Point mutations in a minibinder against a phage tail assembly chaperone

The target was a phage tail assembly chaperone from Mesorhizobium.

Target sequence: MRLADDLIAISHGNSAVRLRPSLRAAVRLHAQYGLPELSELIAPGDNLGAVIDIILEATDPETGARLVNAINAAGMQHLHRYREPLTDYMFALLAIDRSKAKGQAKTSDTANVQQTIEEFHQSLFEIGTGWLGWSPADTWAASPREILVAQRGLVAKLKAVNGVVDETPKYDSTAEVTPEQVKTGLATLRELSGAA

Starting binder sequence: SAEETIEEIKSELAKSIESYENFEVDDPESQKILQQIVEEAKELADILDNLGPKSEEELEAIAAEGQEVLAQLQQAFLAIAMAEALSRRRRR

A model of the two together, with the target as the first chain:
């Protein structure tokens, strides 16, 4: 996922509004709905309340209020147009490229998924405030993707200080996290630990 | 401190490994990915459990990289879990 691609756009009439996938929005929407569940709630195109709640978390108060008023005036028949960009937005709250997401959970093990999302967002806040030294306000305003990319920069610096060879020779901000990408981090850790 | 961060990572990994091992998926490709996530989480835990003596600078780098790898494992798992919502929308 490219950094600039964190800004999902929606339009109504002659105006376009950019949705910001802040860590604050991620935590609040997950606490209220659950992010996988919210993605399912918006799919039929008939849940105005869920669409409004996403917009209000994703925009500043003035922009959000104007867009909500415009959506209310236009009527519910237009809600289908927001399905895809709002789904992209919810994947952005997890810093996941939607095109790379594969699989189907067989059973309703939703408690594990919900807990993992909570732990992921908590880890991002700890990274922002603890490792990156950002204020709480800046960390809440940053996207999950921005926090992770900044952490990679910090890790690269710490590797150089310790004389560790960087086995990730090309930086690709569009690369999504896969088990293959994790192997690079594990190799670095083995080198830092002295294991061969 | 770096030591505290490493202990927190190990604690989260123990919970995550149990959670990931018990997660059921239908898709054979997703099952392979999930299996690899589990193996990599176990490898991270093993590395952090067997560090031996380290300088303060080495521990800081280990903790920072460990935190990134933990987040990457969480993302990889969540990509599988979120794909269910997309599959259901395909029927529309």
């Amino acid at each position: 996922m490219r950094l600039a691609d964190d800004l999902i756009a929606i339009s109504h009439g002659n105006s376009a509004v950019r949705l910001r996938p802040s860590l604050r929005a991620a935590v609040r929407l997950h606490a209220q709905y659950g992010l996988p569940e919210l993605s399912e709630l918006i799919a039929p195109g008939d849940n105005l309340g869920a669409v409004i709640d996403i917009i209000l978390e994703a925009t500043d108060p003035e922009t959000g209020a104007r867009l909500v008023n415009a959506i209310n005036a236009a009527g519910m028949q237009h809600l289908h147009r927001y399905r895809e960009p709002l789904t992209d937005y919810m994947f952005a709250l997890l810093a996941i490229d939607r095109s790379k997401a594969k699989g189907q959970a067989k059973t309703s093990d939703t408690a594990n998924v919900q807990q993992t999302i909570e732990e992921f967002h908590q880890s991002l806040f700890e990274i922002g405030t603890g490792w990156l030294g950002w204020s709480p306000a800046d960390t809440w305003a940053a996207s999950p993707r921005e926090i992770l990319v900044a952490q990679r920069g910090l890790v690269a610096k710490l590797k150089a200080v310790n004389g560790v060879v960087d086995e990730t020779p090309k930086y690709d901000s569009t690369a999504e996290v896969t088990p293959e990408q994790v192997k690079t981090g594990l190799a670095t850790l083995r080198e830092l630990s002295g294991a061969a | 401190s770096a030591e505290e961060t490493i202990e927190e990572i190990k604690s989260e990994l123990a919970k995550s490994i149990e959670s990931y091992e018990n997660f059921e998926v239908d898709d054979p490709e997703s099952q392979k990915i999930l299996q690899q996530i589990v193996e990599e989480a176990k490898e991270l835990a093993d590395i952090l459990d067997n560090l031996g003596p380290k300088s303060e600078e080495e521990l800081e780098a280990i903790a920072a990289e460990g935190q990134e790898v933990l987040a990457q494992l969480q993302q990889a798992f969540l990509a599988i879990a979120m794909a269910e919502a997309l599959s259901r929308r395909r029927r529309r």

All structures and effects on binding described here were computed rather than measured, and are at best reasonable estimates.

1. With the binder mutations E24→A and E57→K, predicted binding remained essentially that of the starting sequence, which stayed as the working design. Loop residue 24 kept its backbone hydrogen bond to target K106, and residue 57, in the third helix, kept its own to target N162 while adding contact with V161. Because both bonds used the binder's main chain, they probably depended little on the side chains.

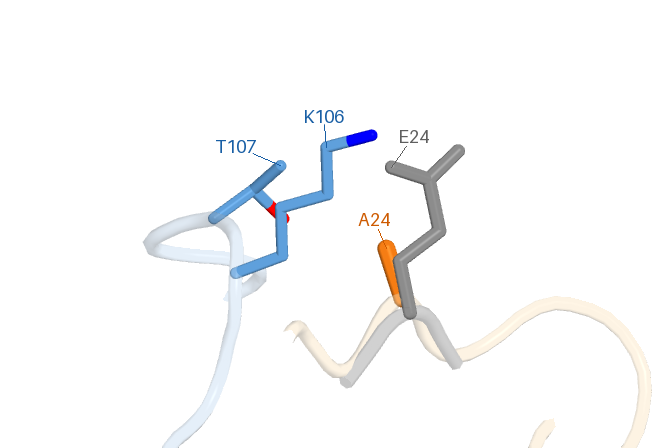
The binder mutation E24→A beside target K106 and T107, with the old side chain in gray, the new one in orange and target residues in blue. The close-ups each come from a single predicted structure, whose polar contacts are dashed; the text goes by what most predictions agree on, which may be fewer bonds.

2. Given D26→E, computed binding to the target stayed level, and the mutation was not kept. The longer acid preserved this loop's backbone hydrogen bond to target Q104 and still touched K106, but no longer formed a salt bridge with it. That ion pair apparently contributed little.

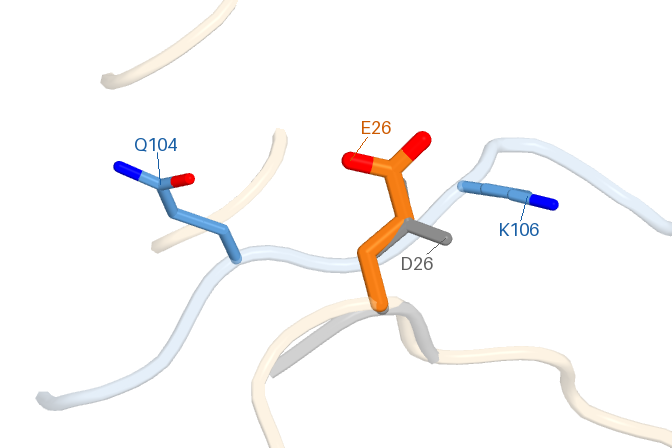
D26→E with target Q104 and K106.

3. The variant with A64→V and E68→M had a tighter predicted grip on the target than before, and became the working design. Both positions lay in the third helix. Alanine 64 had touched target W131 and hydrogen-bonded through its backbone to Q151; valine retained both interactions and extended over L154, V155 and L158. Methionine 68 gave up the glutamate's salt bridge to target R152 but lay against L148, Q151 and R152. Fuller coverage of this largely nonpolar surface plausibly outweighed the lost ion pair, although neither mutation could be credited alone.

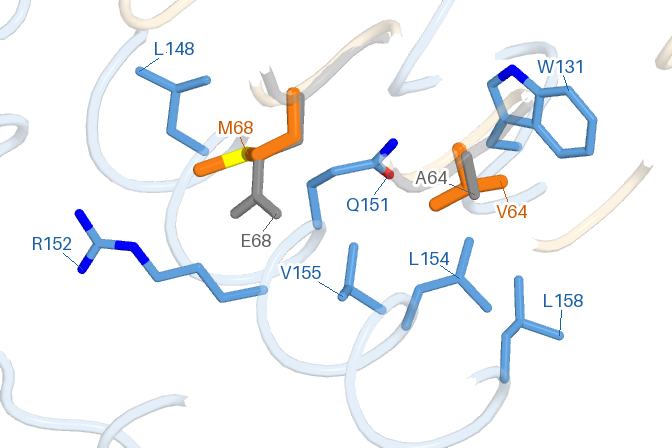
A64→V and E68→M among target W131, L148, Q151, R152, L154, V155 and L158.

4. Carrying V25→T and E60→Q, the binder was predicted to bind much like the working design, and neither change was adopted. In the loop, threonine only grazed target A105, against which valine had rested. In the third helix, glutamine stayed on target W131 but lost L158, which binder A61 now touched instead. These small rearrangements seemed to cost little.

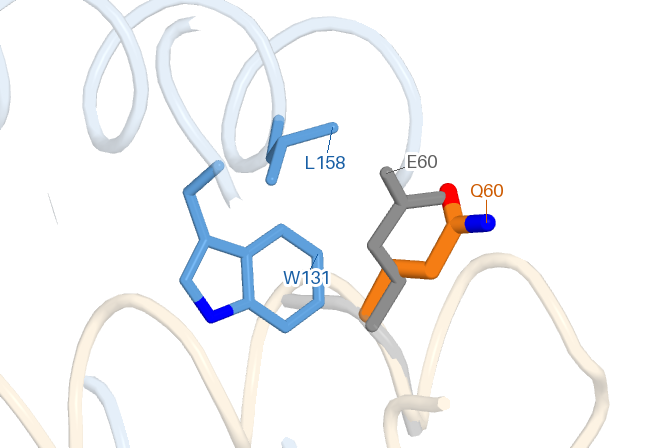
E60→Q near target W131 and L158.

5. For A71→F, predicted binding improved relative to the working design, and the mutation was carried forward. Alanine at this third-helix position had reached only target F120, whereas phenylalanine also met S123, L124, I127, L148 and Q151. The ring appeared to fill a mostly hydrophobic pocket that a methyl group had left vacant. Since this was the only mutation, the gain could be assigned to it.

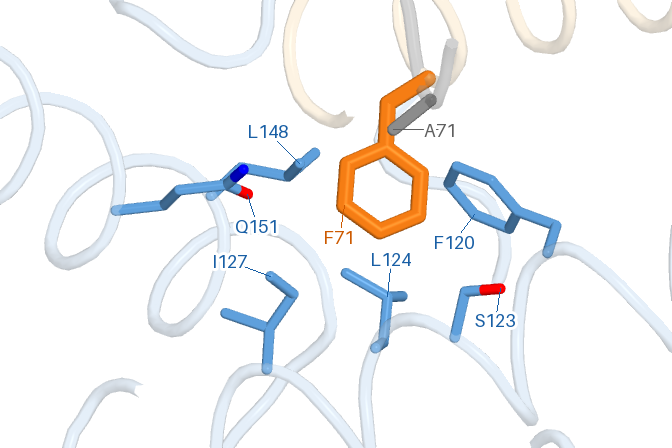
A71→F among target F120, S123, L124, I127, L148 and Q151.

6. Given V69→L and Q74→R, both in the third helix, modelled binding dropped steeply, and the pair was discarded. Leucine added target V182 and L189 to valine's contacts with G185 and L186. Arginine remained against target F120 but lost the glutamine's contact with T116. Binder A2 and T5 also disengaged from target W131. Crowding at position 69 or a charge beside the aromatic ring at 74 might have been responsible, but the contacts did not settle which.

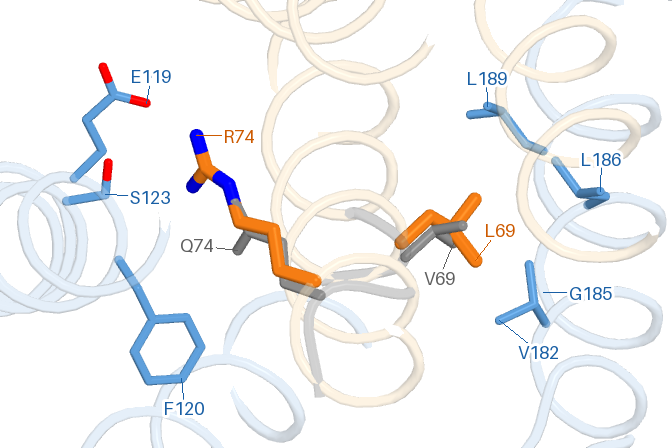
V69→L and Q74→R with target E119, F120, S123, V182, G185, L186 and L189.

7. The F23→H and Q74→M variant's predicted grip was no tighter or looser than before, so the working design stood. Phenylalanine in the loop had lain against target A105, D109 and V113, while histidine merely brushed V113. Methionine 74, unlike arginine, preserved contact with both target T116 and F120. Position 74 thus seemed to accept an uncharged replacement, though opposing effects of the two mutations could not be excluded.

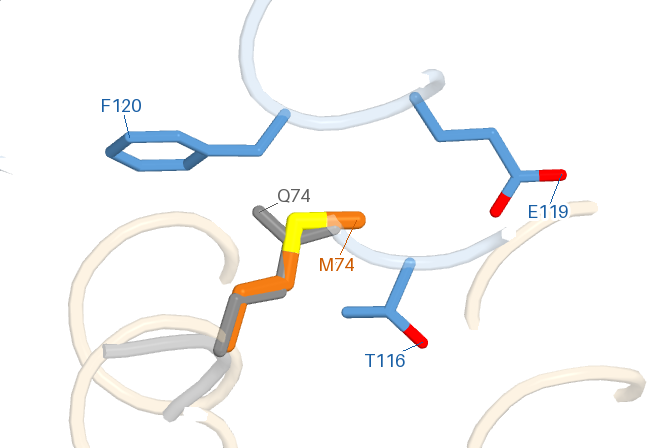
Q74→M beside target T116, E119 and F120.

8. Carrying K54→Q, the binder was expected to bind about as well as the working design, which was retained. From the loop before the third helix, glutamine touched target S193 and hydrogen-bonded to its backbone, just as lysine had. A neutral donor evidently sufficed in place of a charged one.

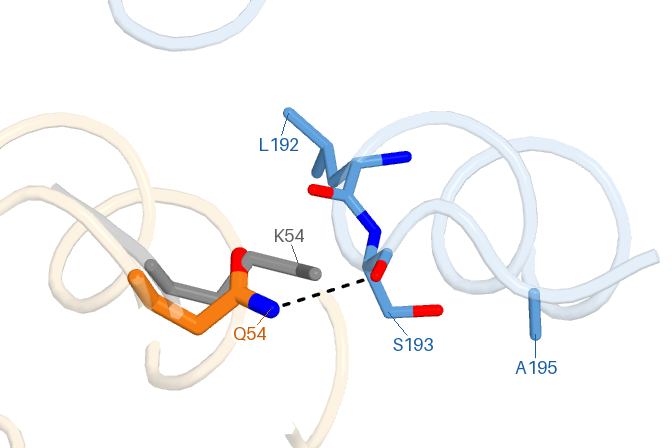
K54→Q near target L192, S193 and A195.

9. For Q75→W, predicted binding deteriorated sharply against the working design, and the variant was set aside. Glutamine in the third helix had hydrogen-bonded to the backbone of target L94 and A95 while lying against I96, F120 and V177. Tryptophan kept backbone bonding there, lost I96 and gained side-chain contact with A95 and L148. Binder A2 and T5 again left target W131. These changes did not clearly explain so large a decline; the rigid indole may have been too bulky for a site already occupied by a flexible amide.

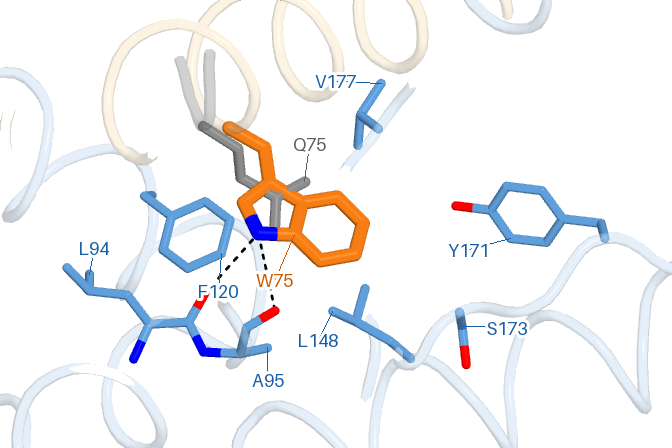
Q75→W among target L94, A95, F120, L148, Y171, S173 and V177.

10. Given E40→N in the binder's second helix, computed binding held level, and the mutation was not retained. Asparagine maintained the contacts with target V182 and L186 and added a hydrogen bond to K183. Such a bond competes with water, which may explain why it brought no evident gain.

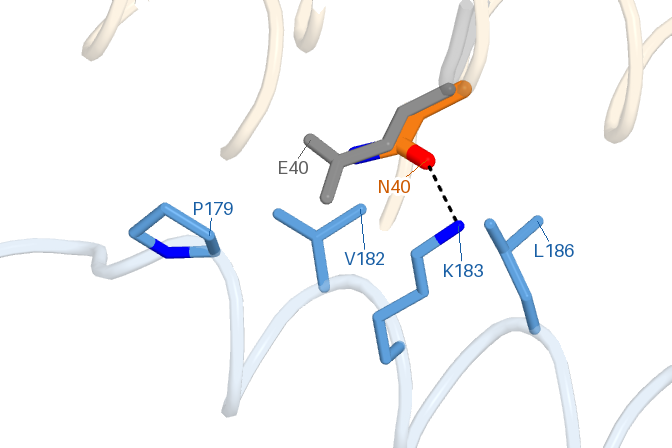
E40→N with target P179, V182, K183 and L186.

11. The grip predicted for the E84→Y variant was about the same as before, leaving the working design in place. Glutamate, late in the third helix, had touched target Q104 and A105. Tyrosine lay along A105, K106 and T107 and hydrogen-bonded to the T107 backbone. However, binder F23 lost target A105 and binder E24 lost its backbone bond to K106, suggesting that one hold on this target loop had been traded for another.

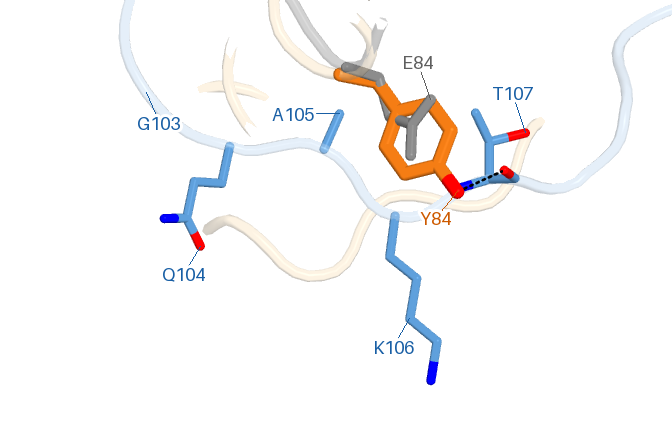
E84→Y along the target loop from G103 to T107.

12. Carrying A76→S, the binder was predicted to match the working design, and alanine was kept. This third-helix residue had been in only marginal contact with target V177, and serine found no consistent partner. There was presumably little at this position to lose.

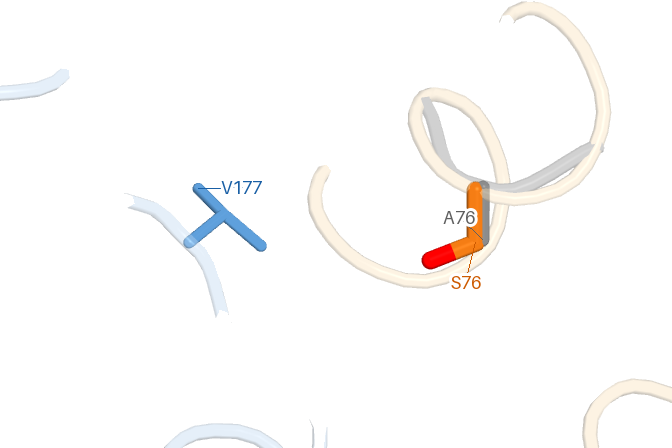
A76→S near target V177.

13. For E40→F, modelled binding persisted essentially unchanged, and the variant was not pursued. The ring extended from the binder's second helix over target P179 and K183 as well as V182 and L186. An acid, an amide and an aromatic residue had now performed alike here, suggesting a surface that, unlike the pocket around position 71, did not reward extra coverage.

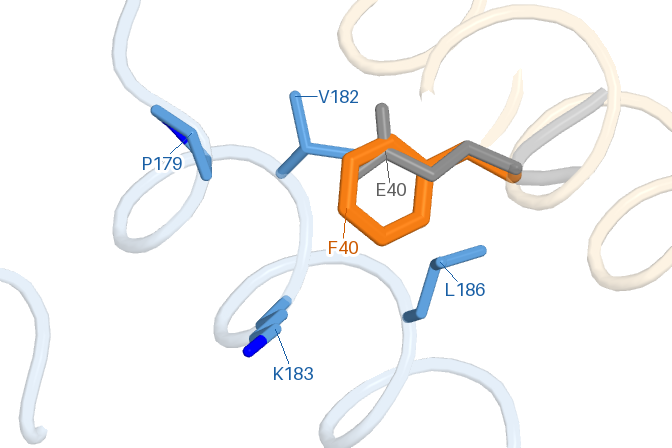
Binder E40→F against target P179, V182, K183 and L186.

14. Given V25→I, predicted binding stayed level, and valine remained. Isoleucine only skimmed target A105 and K106, where valine had rested on A105, and the neighbouring binder residues E24 and D26 lost their backbone bonds to target K106 and Q104. That this passed without a clear penalty suggested that the loop pairing was a secondary part of the interface.

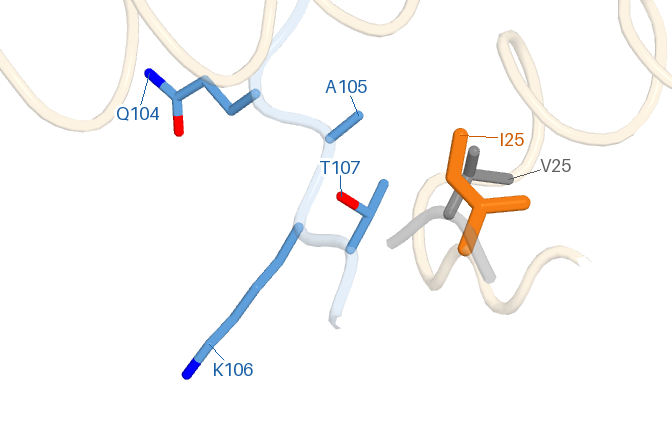
V25→I beside target Q104, A105, K106 and T107.

15. The V64→L variant's computed grip was neither tighter nor looser than before, and the working design kept valine. Leucine met the same target residues, W131, Q151, L154, V155 and L158, and retained the backbone bond to Q151, so either aliphatic residue seemed adequate. Binder A2 and T5 lost target W131 here too, which made that loss an unlikely sole cause of the declines in variants 6 and 9.

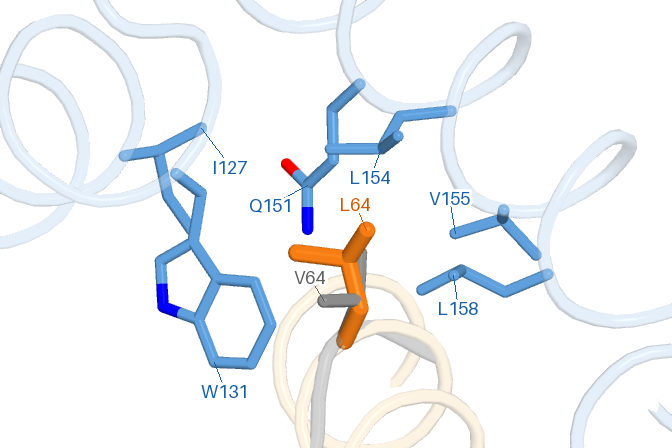
V64→L among target I127, W131, Q151, L154, V155 and L158.

16. Carrying E24→D and E29→V, the binder was expected to bind like the working design, and both mutations were dropped. Aspartate in the loop preserved the contact and backbone hydrogen bond with target K106. Valine in the second helix abolished a salt bridge to target K102 and formed nothing lasting in its place. As at position 26, an ion pair with this lysine-rich target loop appeared dispensable.

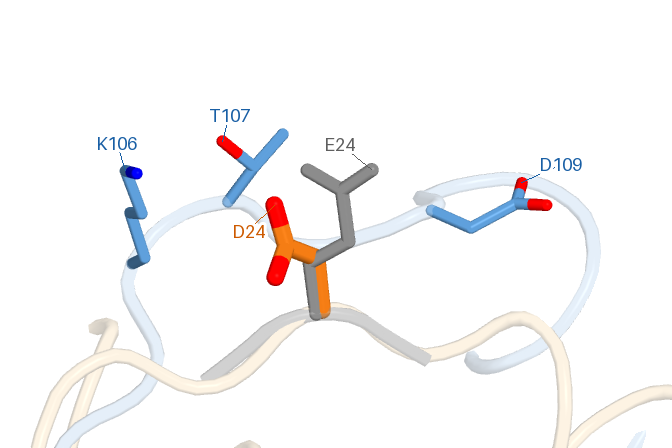
E24→D near target K106, T107 and D109.

17. For E43→Y and S55→T, predicted binding was essentially unchanged, and neither was carried forward. Tyrosine in the second helix stayed against target L186 and R190, replacing the salt bridge to R190 with a hydrogen bond. In the following loop, threonine came just within reach of target N162, whereas serine had had no regular partner. The exchange of polar interactions seemed roughly even.

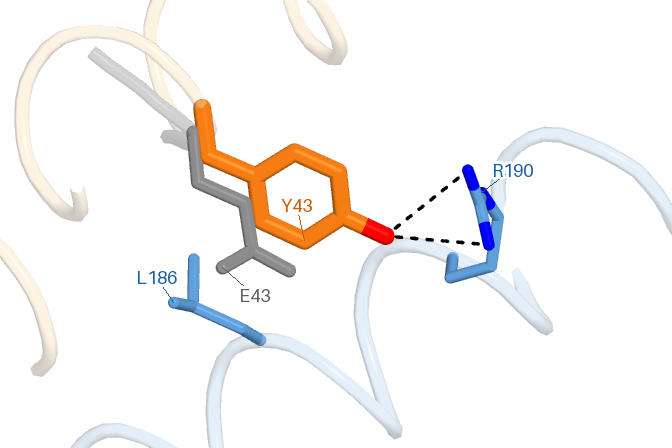
E43→Y with target L186 and R190.

18. Given E58→K and R89→Q, at opposite ends of the third helix, modelled binding stayed level, and the working design was unaltered. Lysine kept the backbone hydrogen bond to target N162 despite the charge reversal. Glutamine remained on target A43 and added P44, while shedding both the arginine's salt bridge to target E84 and its proximity to the like-charged R98. The lost attraction and lost repulsion may have offset each other.

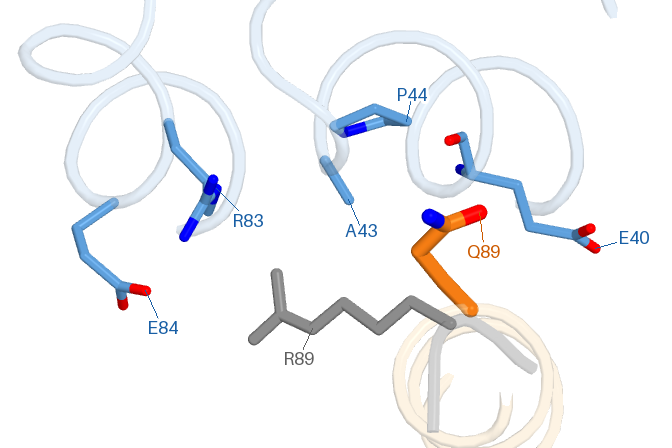
R89→Q near target E40, A43, P44, R83 and E84.

The best design overall was variant 5, which carried A64→V, E68→M and A71→F. It was predicted to bind better than the starting sequence, and its interface was modelled with confidence.

Final binder sequence: SAEETIEEIKSELAKSIESYENFEVDDPESQKILQQIVEEAKELADILDNLGPKSEEELEAIAVEGQMVLFQLQQAFLAIAMAEALSRRRRR

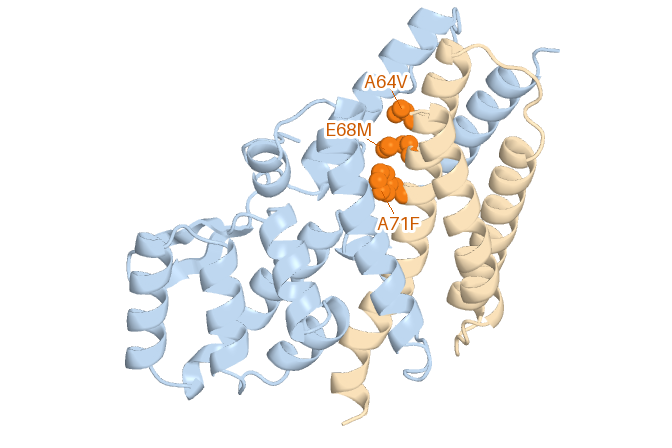
The whole final complex, with the target in pale blue, the binder in pale orange and the side chains that differ from the start as orange spheres.

Taken together, the predictions favored a binder whose third helix filled the target's nonpolar surface between F120 and L158. The clearest preference was for phenylalanine over alanine at binder position 71, in the pocket lined by target F120, L124, I127 and L148. Valine or leucine at 64, against target W131, L154, V155 and L158, was favored in combination with methionine at 68, against L148 and Q151. Further along the helix, binder F77, L78, M82 and L86 supplied hydrophobic contacts that were never tested by mutation. Binder position 75 was better served by glutamine, bonded to the backbone of target L94 and A95, and position 74 accepted glutamine or methionine against target T116 and F120.

The predictions argued strongly against tryptophan at 75 and against leucine at 69 combined with arginine at 74. They were largely indifferent to the changes tried in the binder's loops, its second helix and the ends of its third, including the loss of several salt bridges. Added bulk was favored where a small side chain appeared to leave hydrophobic space unfilled, but additional contacts alone did not ensure stronger predicted binding.